# Substitutions in a minibinder against a bacterial thioesterase

The target is a bacterial thioesterase.

Target sequence: MFETYRGIVYPQQEDHMGHMNVAWYTSKFDEATWHMLAHIGITPAYIRESNKGMAALEITYKYLAEVSAGDLLVVRSEIKEVRDKTILFKHTMFEAINDTPVATMQAVGMHMDREIRKSCPFPPHVKERCETLLLEPTA

Starting minibinder: MDKEEIQMAGRPLEEYDSPAVQDFVEELADDYDERSDNGEPDEEIYEELRQVAENAPEEIREAALRVFDSLRSVYDAFAQ

Backbone model:
């Protein structure tokens, strides 16, 4: 796993129950996804220059623990599988001090050519980076 | 907003054979692209792809139907 987000829960992110609203879990996972994509070579510049990007086609969230304002958060990500046009990936959000998992997101992402409106294979530098990450130990 | 428990329709992706779901995504996208290249209108393509998802192996069928819904939304979003 590699770090893709680090932050804190702000008071305005709490619901009236005194816990971080579920929408903010999703928002922080979305930030983590952008950092993960950059880590494998799908940067904002790549998207702008190639007009190719990623779409999420299957997403599962799990909410394991509540967090409140002042709690420190880190997201760590892993590539679980890579194919010609898709990746299977997972984000795990932790409470940063005790390394306690508080939520997960797992998804299938598909590479899209936005100009011609078609799925398309990953370029070699992205595919190779994903394959390298798959070989790394998780422990 | 969701409560502290997981809110998912059907089984989560982690409980399915996730590589099989991933392979289905590529299969469905390839099928769309091929039919679109043959000049089929989107409405007809989506109906055929729904049938493919409904006939997916039982182990992944719930996920396959969600994949179809997501794929339609993604392709529709590229229409301008």
């Amino acid at each position: 796993m590699f770090e893709t987000y680090r932050g804190i829960v702000y008071p305005q992110q709490e619901d009236h129950m005194g816990h971080m609203n579920v929408a903010w879990y999703t928002s922080k996972f979305d930030e983590a996804t952008w950092h993960m994509l950059a880590h494998i070579g799908i940067t904002p510049a790549y998207i702008r220059e190639s007009n190719k990007g990623m779409a999420a086609l299957e997403i599962t969230y799990k909410y394991l623990a509540e967090v409140s304002a002042g709690d420190l958060l880190v997201v760590r990500s892993e590539i679980k599988e890579v194919r010609d046009k898709t990746i299977l990936f997972k984000h795990t959000m932790f409470e940063a001090i005790n390394d306690t998992p508080v939520a997960t997101m797992q998804a299938v992402g598909m590479h899209m050519d936005r100009e011609i409106r078609k799925s398309c294979p990953f370029p070699p530098h992205v595919k190779e980076r994903c394959e390298t990450l798959l070989l790394e130990p998780t422990a | 907003m969701d409560k502290e428990e997981i809110q998912m329709a059907g089984r989560p992706l982690e409980e399915y054979d996730s590589p099989a779901v991933q392979d289905f995504v590529e299969e469905l996208a390839d099928d769309y692209d091929e039919r679109s290249d043959n000049g089929e209108p989107d409405e007809e393509i989506y109906e055929e792809l729904r049938q493919v998802a409904e006939n997916a192996p039982e182990e992944i069928r719930e996920a396959a139907l969600r994949v179809f819904d997501s794929l339609r939304s993604v392709y529709d979003a590229f229409a301008q």

All structures and binding effects described here are computed, and none comes from an experiment.

1. Lys3Phe/Pro12Gly changes the binder's N-terminal loop, where Lys3 has no lasting contact and Pro12 rests against target Thr60 and Lys62. The mutant greatly underperforms the starting design in silico. Neither new residue holds the target, the binder shifts, and several links to target Arg117 and Lys118 disappear. Glycine may loosen the loop, but the two effects cannot be separated. The starting design remains the baseline.

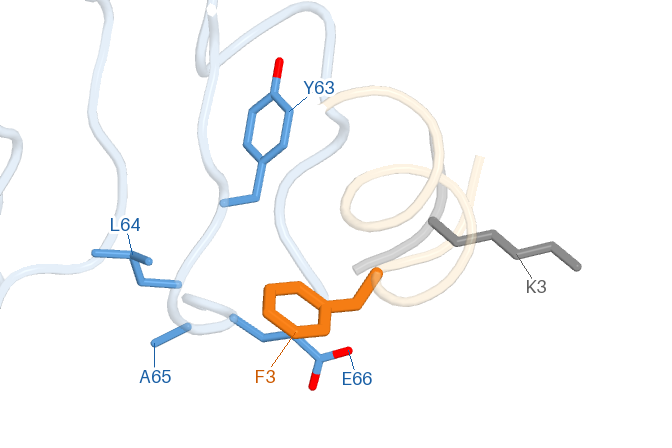
Lys3Phe near target Tyr63, Leu64, Ala65 and Glu66, with the old side chain gray, the new one orange and target residues blue. Only one of the repeated predictions is pictured each time, with dashes for its possible hydrogen bonds; the description keeps to bonds found in a majority of the models.

2. Ile6Phe enlarges a loop residue that grazes target Tyr61 and Tyr63. Predicted binding is about the same, and the baseline stays. The binder adopts a different pose in which the ring finds no regular partner, suggesting that this position contributes little.

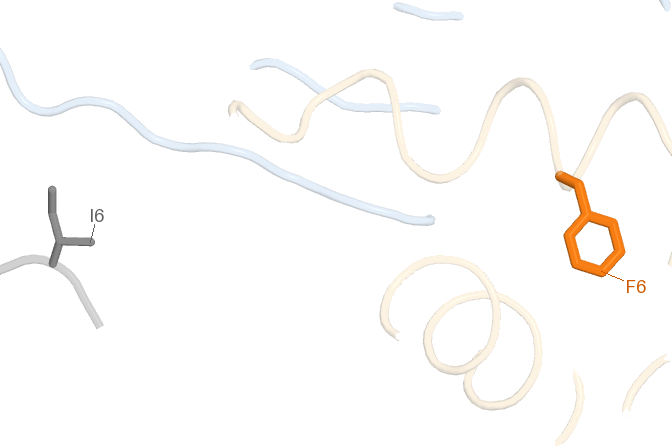
Ile6Phe, with the old binder laid onto the new pose and no target residue near enough to draw.

3. Glu26Ala/Arg66Val removes two charges. In helix 1, Glu26 lies against target Arg83 and hydrogen-bonds to the backbone of Asp84, Lys85 and Thr86 and to the Thr86 side chain. In helix 3, Arg66 forms a salt bridge with target Glu58. The result is a large predicted loss. Ala26 only brushes Lys85, and Val66 meets Glu58 without pairing with its charge. Either missing polar interaction could be responsible.

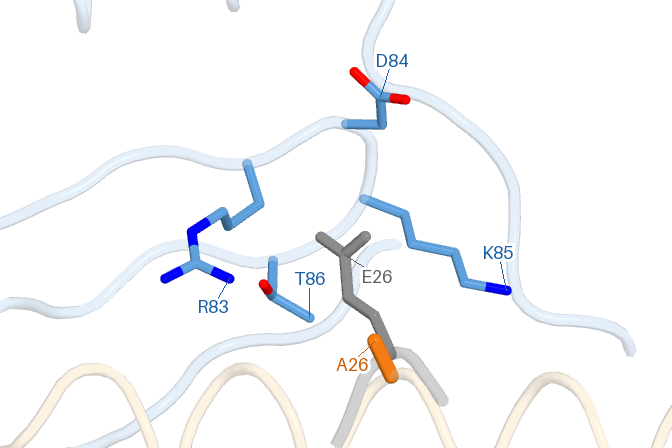
Glu26Ala beside target Arg83, Asp84, Lys85 and Thr86.

4. Asp37Glu lengthens a helix 1 acid that pairs with target Lys118. The model sees essentially no change, so Asp37 stays. Glutamate keeps the salt bridge, probably because the flexible lysine accommodates either length.

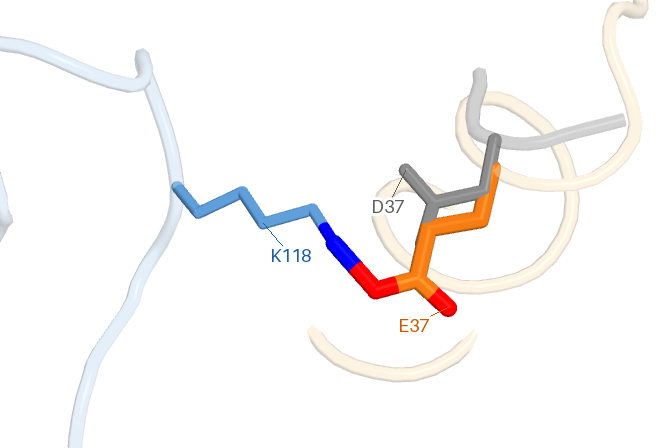
Asp37Glu beside target Lys118.

5. Phe78Met alters the end of helix 3, where the ring sits against target Met112, Arg114 and Arg117. This mutant outperforms the baseline in silico and replaces it. Methionine keeps the same partners, and binder Ala79 now reaches Arg117, although Glu26 loses its bond to the target Asp84 backbone. A flexible hydrophobic chain may fit between the methionine and the arginine stems better than a rigid ring.

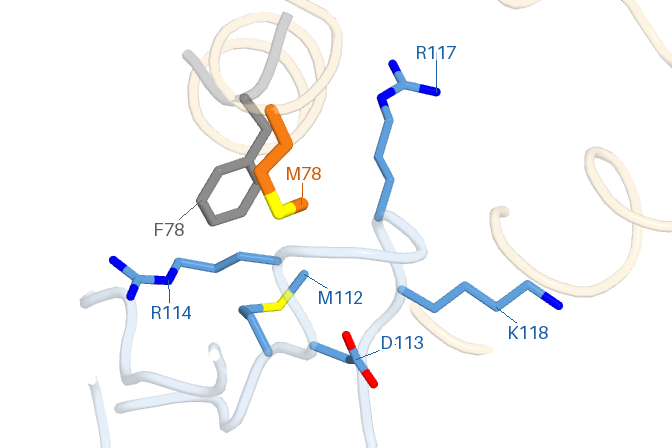
Phe78Met with target Met112, Asp113, Arg114, Arg117 and Lys118.

6. Glu15Lys reverses the charge of a loop residue that forms a salt bridge with target Lys90. Predicted binding holds level, and the substitution is not kept. The bridge goes, as does a hydrogen bond from binder Tyr16 to target Thr60, so both appear dispensable.

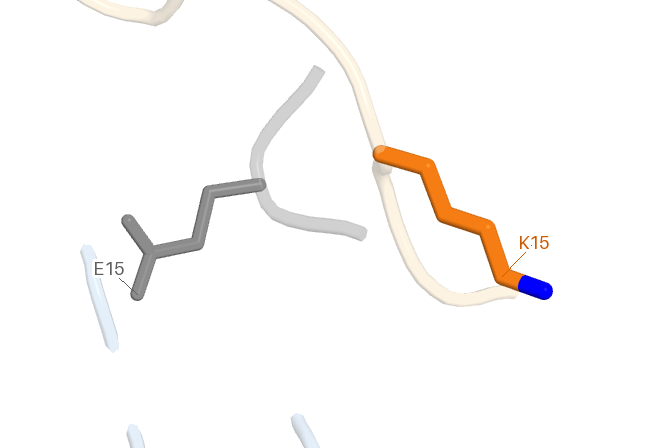
Glu15Lys, with the old binder overlaid on the new pose and no target residue in drawing range.

7. Glu26Lys replaces the acid that lies against target Arg83 and hydrogen-bonds to Lys85 and Thr86. By the model, the mutant is far less likely to bind. Lys26 makes no stable contact, and binder Pro19 and Val25 lose their hold on target Leu88 and Val108. Lysine cannot accept hydrogen bonds as a carboxylate does, and it brings positive charge to an already basic loop. A need for those bonds would also fit the earlier alanine mutant.

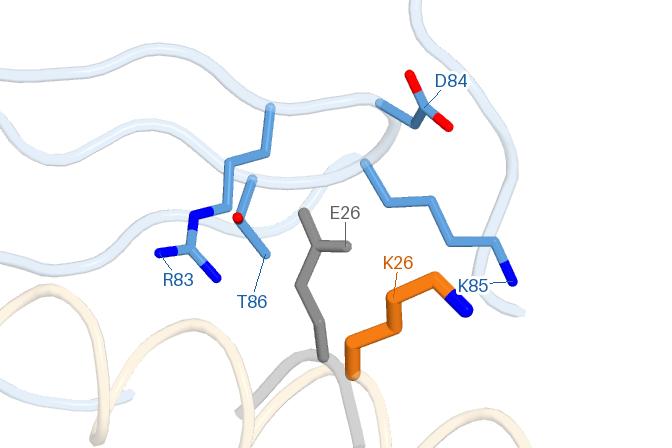
Glu26Lys at the target segment Arg83, Asp84, Lys85 and Thr86.

8. Asp33Val changes a helix 1 residue that touches target Lys118 and hydrogen-bonds to the backbone and side chain of Ser119. It is predicted to diminish binding sharply. The model cannot place this binder reliably, so its contacts are unknown. Valine's inability to hydrogen-bond or offset nearby positive charge is a plausible cause.

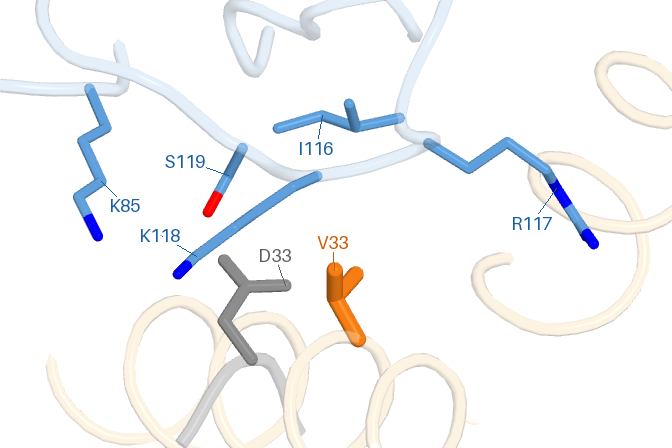
Asp33Val with target Lys85, Ile116, Arg117, Lys118 and Ser119.

9. Asp33Gln puts a neutral amide at the same site, against target Lys118 and Ser119. The predicted loss is large. Glutamine preserves the hydrogen bonds to Ser119, so those bonds alone do not explain the preference for aspartate. Both valine and glutamine lack a negative charge, which may matter between target Lys85 and Lys118, though size and shape could also count.

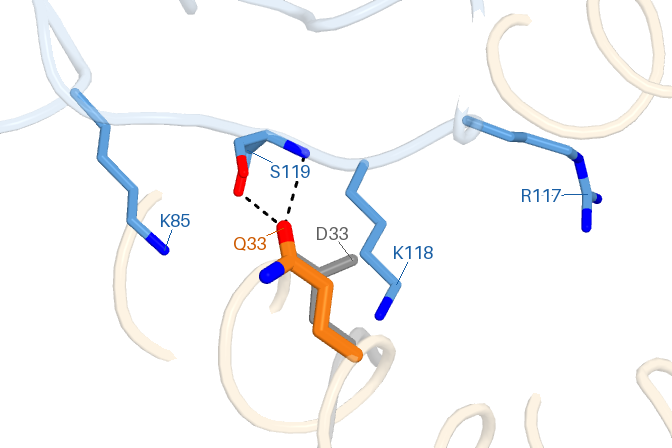
Asp33Gln with target Lys85, Arg117, Lys118 and Ser119.

10. Arg66Ile replaces the helix 3 partner of target Glu58, this time as a single substitution. It underperforms the baseline in silico. Isoleucine only skims target Leu57 and Glu58, the binder moves, and its Tyr46 loses a hydrogen bond to target Arg117. The salt bridge probably helps hold helix 3 in position.

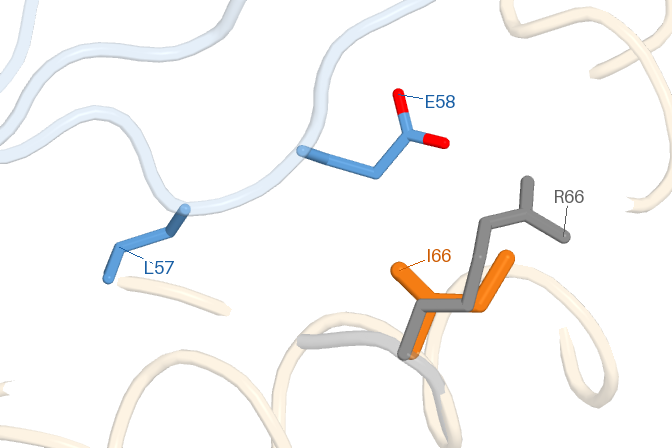
Arg66Ile beside target Leu57 and Glu58.

11. Asp37Trp/Arg66His exchanges the residues that form salt bridges with target Lys118 and Glu58, respectively. The pair is predicted to diminish binding greatly. In a displaced pose, Trp37 finds no lasting partner, while His66, shorter than arginine and mostly neutral, touches Glu58 without a salt bridge. Lost charge pairing is a likely cause, but each substitution's share is unknown.

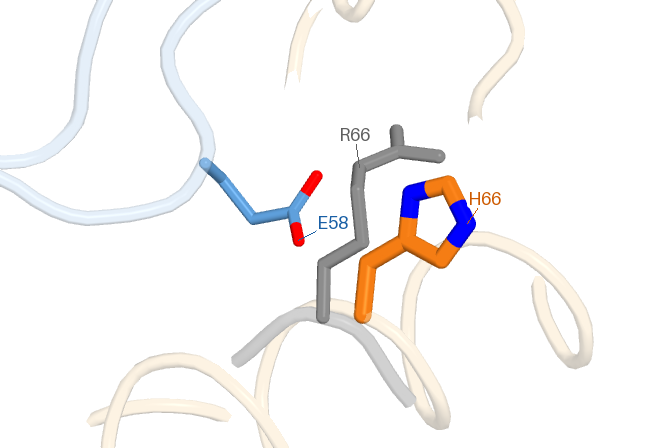
Arg66His beside target Glu58.

12. Arg11Gly/Asp37Glu combines a change at a loop residue that makes no regular contact with one at the partner of target Lys118. The mutant ties the baseline in silico, and neither substitution is carried forward. Gly11 stays clear of the target, and Glu37 lies along Lys118 with the salt bridge intact. Either acid again seems adequate.

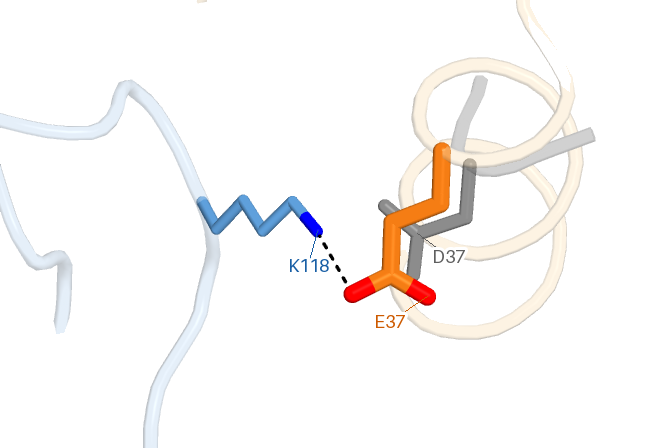
Asp37Glu next to target Lys118.

13. Gln22Met changes a helix 1 residue that touches target Arg83 and Val108 and hydrogen-bonds to Thr86. There is no clear predicted gain or loss, so Gln22 stays. Methionine gives up the hydrogen bonds but nestles among target Glu81, Arg83, Thr86, Ile87, Leu88 and Val108. On this partly hydrophobic patch, broader packing may compensate for the polar bonds.

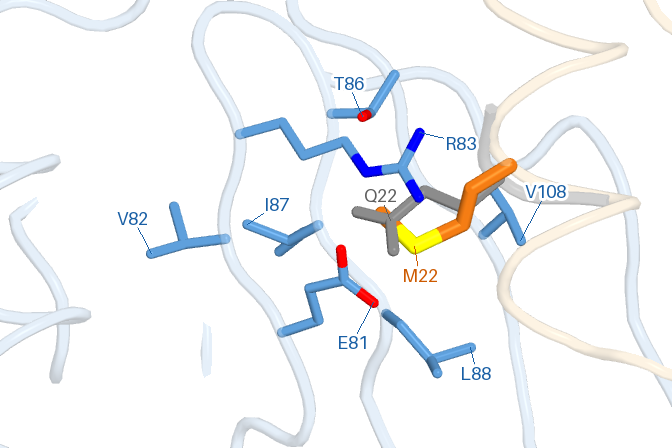
Gln22Met among target Glu81, Val82, Arg83, Thr86, Ile87, Leu88 and Val108.

14. Pro12Val alters a loop residue that has no persistent target contact in the current baseline. The mutant is much less likely to bind, by the model. Valine makes no contact either, but the binder shifts, breaking the links from its Tyr32 and Asp37 to target Arg117 and Lys118. Direct contacts at position 12 do not explain this. Proline may constrain the loop, which would also fit the earlier glycine mutant.

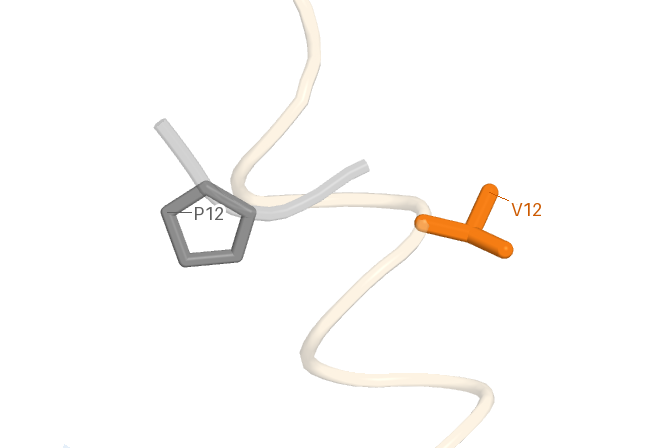
Pro12Val, with the old binder laid onto the new pose and no target residue near enough to show.

15. Leu13Glu/Val25Ala changes a loop leucine that currently lacks a stable contact and a helix 1 valine seated on target Leu57 and Val108. The pair yields a predicted gain and becomes the baseline. Glu13 stays off the target, and Ala25 lightly touches Leu57, Val108 and Met110. Binder Leu71 now reaches Leu57 and Glu26 regains its bond to the Asp84 backbone, while Asp33 loses its bond to the Ser119 backbone. Alanine may let the helices settle closer, or glutamate may suit an exposed loop, but neither is tested alone.

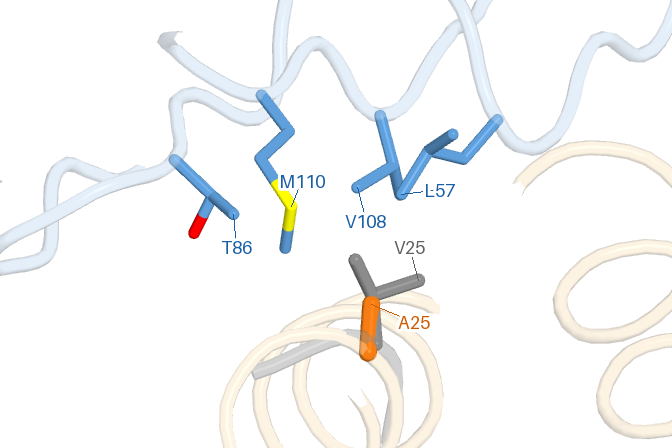
Val25Ala facing target Leu57, Thr86, Val108 and Met110.

16. Gln7His replaces a loop residue that hydrogen-bonds to the backbone of target Tyr61. Predicted binding is effectively unchanged, and Gln7 is retained. Histidine forms no lasting contact, which suggests that this bond adds little.

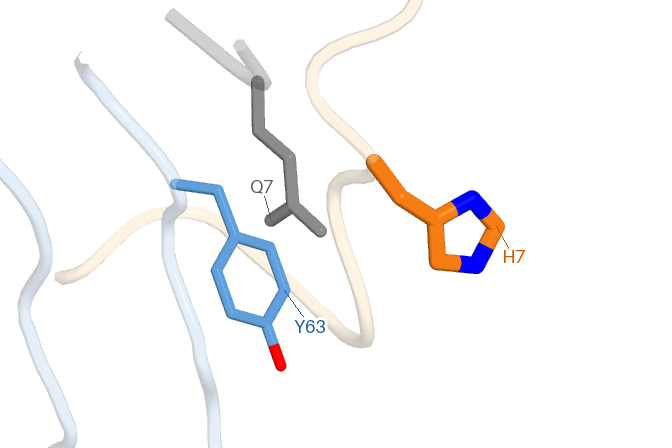
Gln7His near target Tyr63, with the old binder overlaid on the new pose.

17. Val21Pro alters a residue early in helix 1 that lightly touches target Glu58 and Val108. It underperforms the baseline in silico by a wide margin. Proline keeps those faint contacts, but binder Ser18 lets go of target Leu88 and Gln106, and Pro19 leaves Leu88. With its constrained backbone and no amide hydrogen, proline may distort the start of the helix.

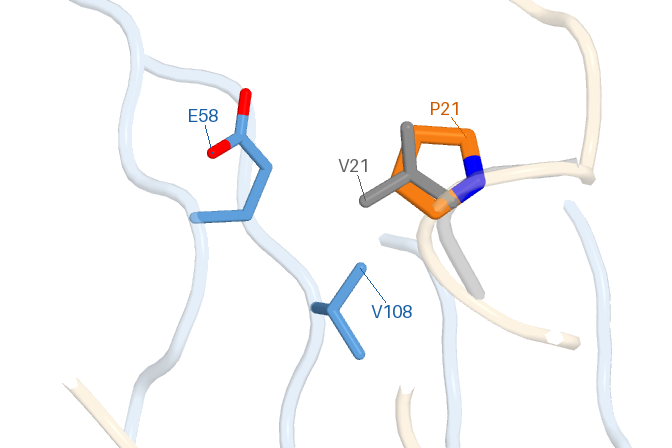
Val21Pro beside target Glu58 and Val108.

The best design is mutant 15, which carries Leu13Glu/Val25Ala/Phe78Met relative to the start. It far outperforms the starting design in silico, and its interface is predicted with confidence.

Final sequence: MDKEEIQMAGRPEEEYDSPAVQDFAEELADDYDERSDNGEPDEEIYEELRQVAENAPEEIREAALRVFDSLRSVYDAMAQ

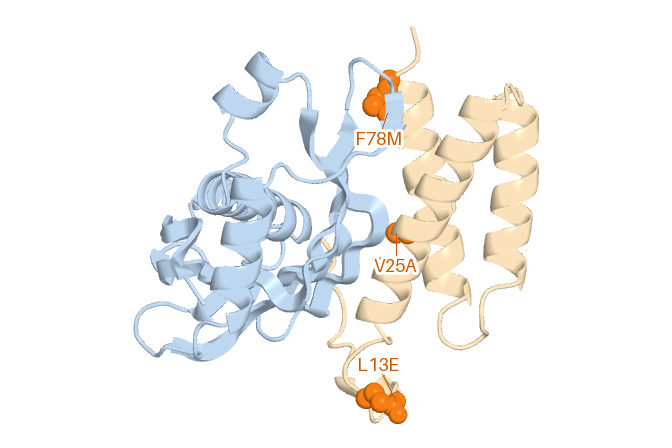
The final complex, with the target pale blue, the binder pale orange and the side chains that differ from the start as orange spheres.

Against this target, the predictions favor an acidic helix 1 facing the basic residues. The clearest preferences are binder Glu26, bonded to the target segment from Asp84 to Thr86, and Asp33, which meets Lys85, Lys118 and Ser119. Position 37 accepts either acid opposite Lys118. Binder Asp23, Asp30 and Asp42 also pair with target Arg83, Lys85 and Arg117, respectively, though they are untested. On helix 3, Arg66 is favored opposite target Glu58.

For packing, the model prefers methionine to phenylalanine at binder position 78, against target Met112, Arg114 and Arg117. Binder Leu71, Val74 and Tyr75 help cover target Leu57, Ala55 and Met112. Position 22 takes glutamine or methionine, and a small Ala25 is favored at least in combination with Glu13.

The predictions argue against reversing the charge at binder position 26, removing it at 33 or 66, placing proline at 21, or replacing Pro12. The substitutions tried at loop positions 6, 7, 11 and 15 make little computed difference.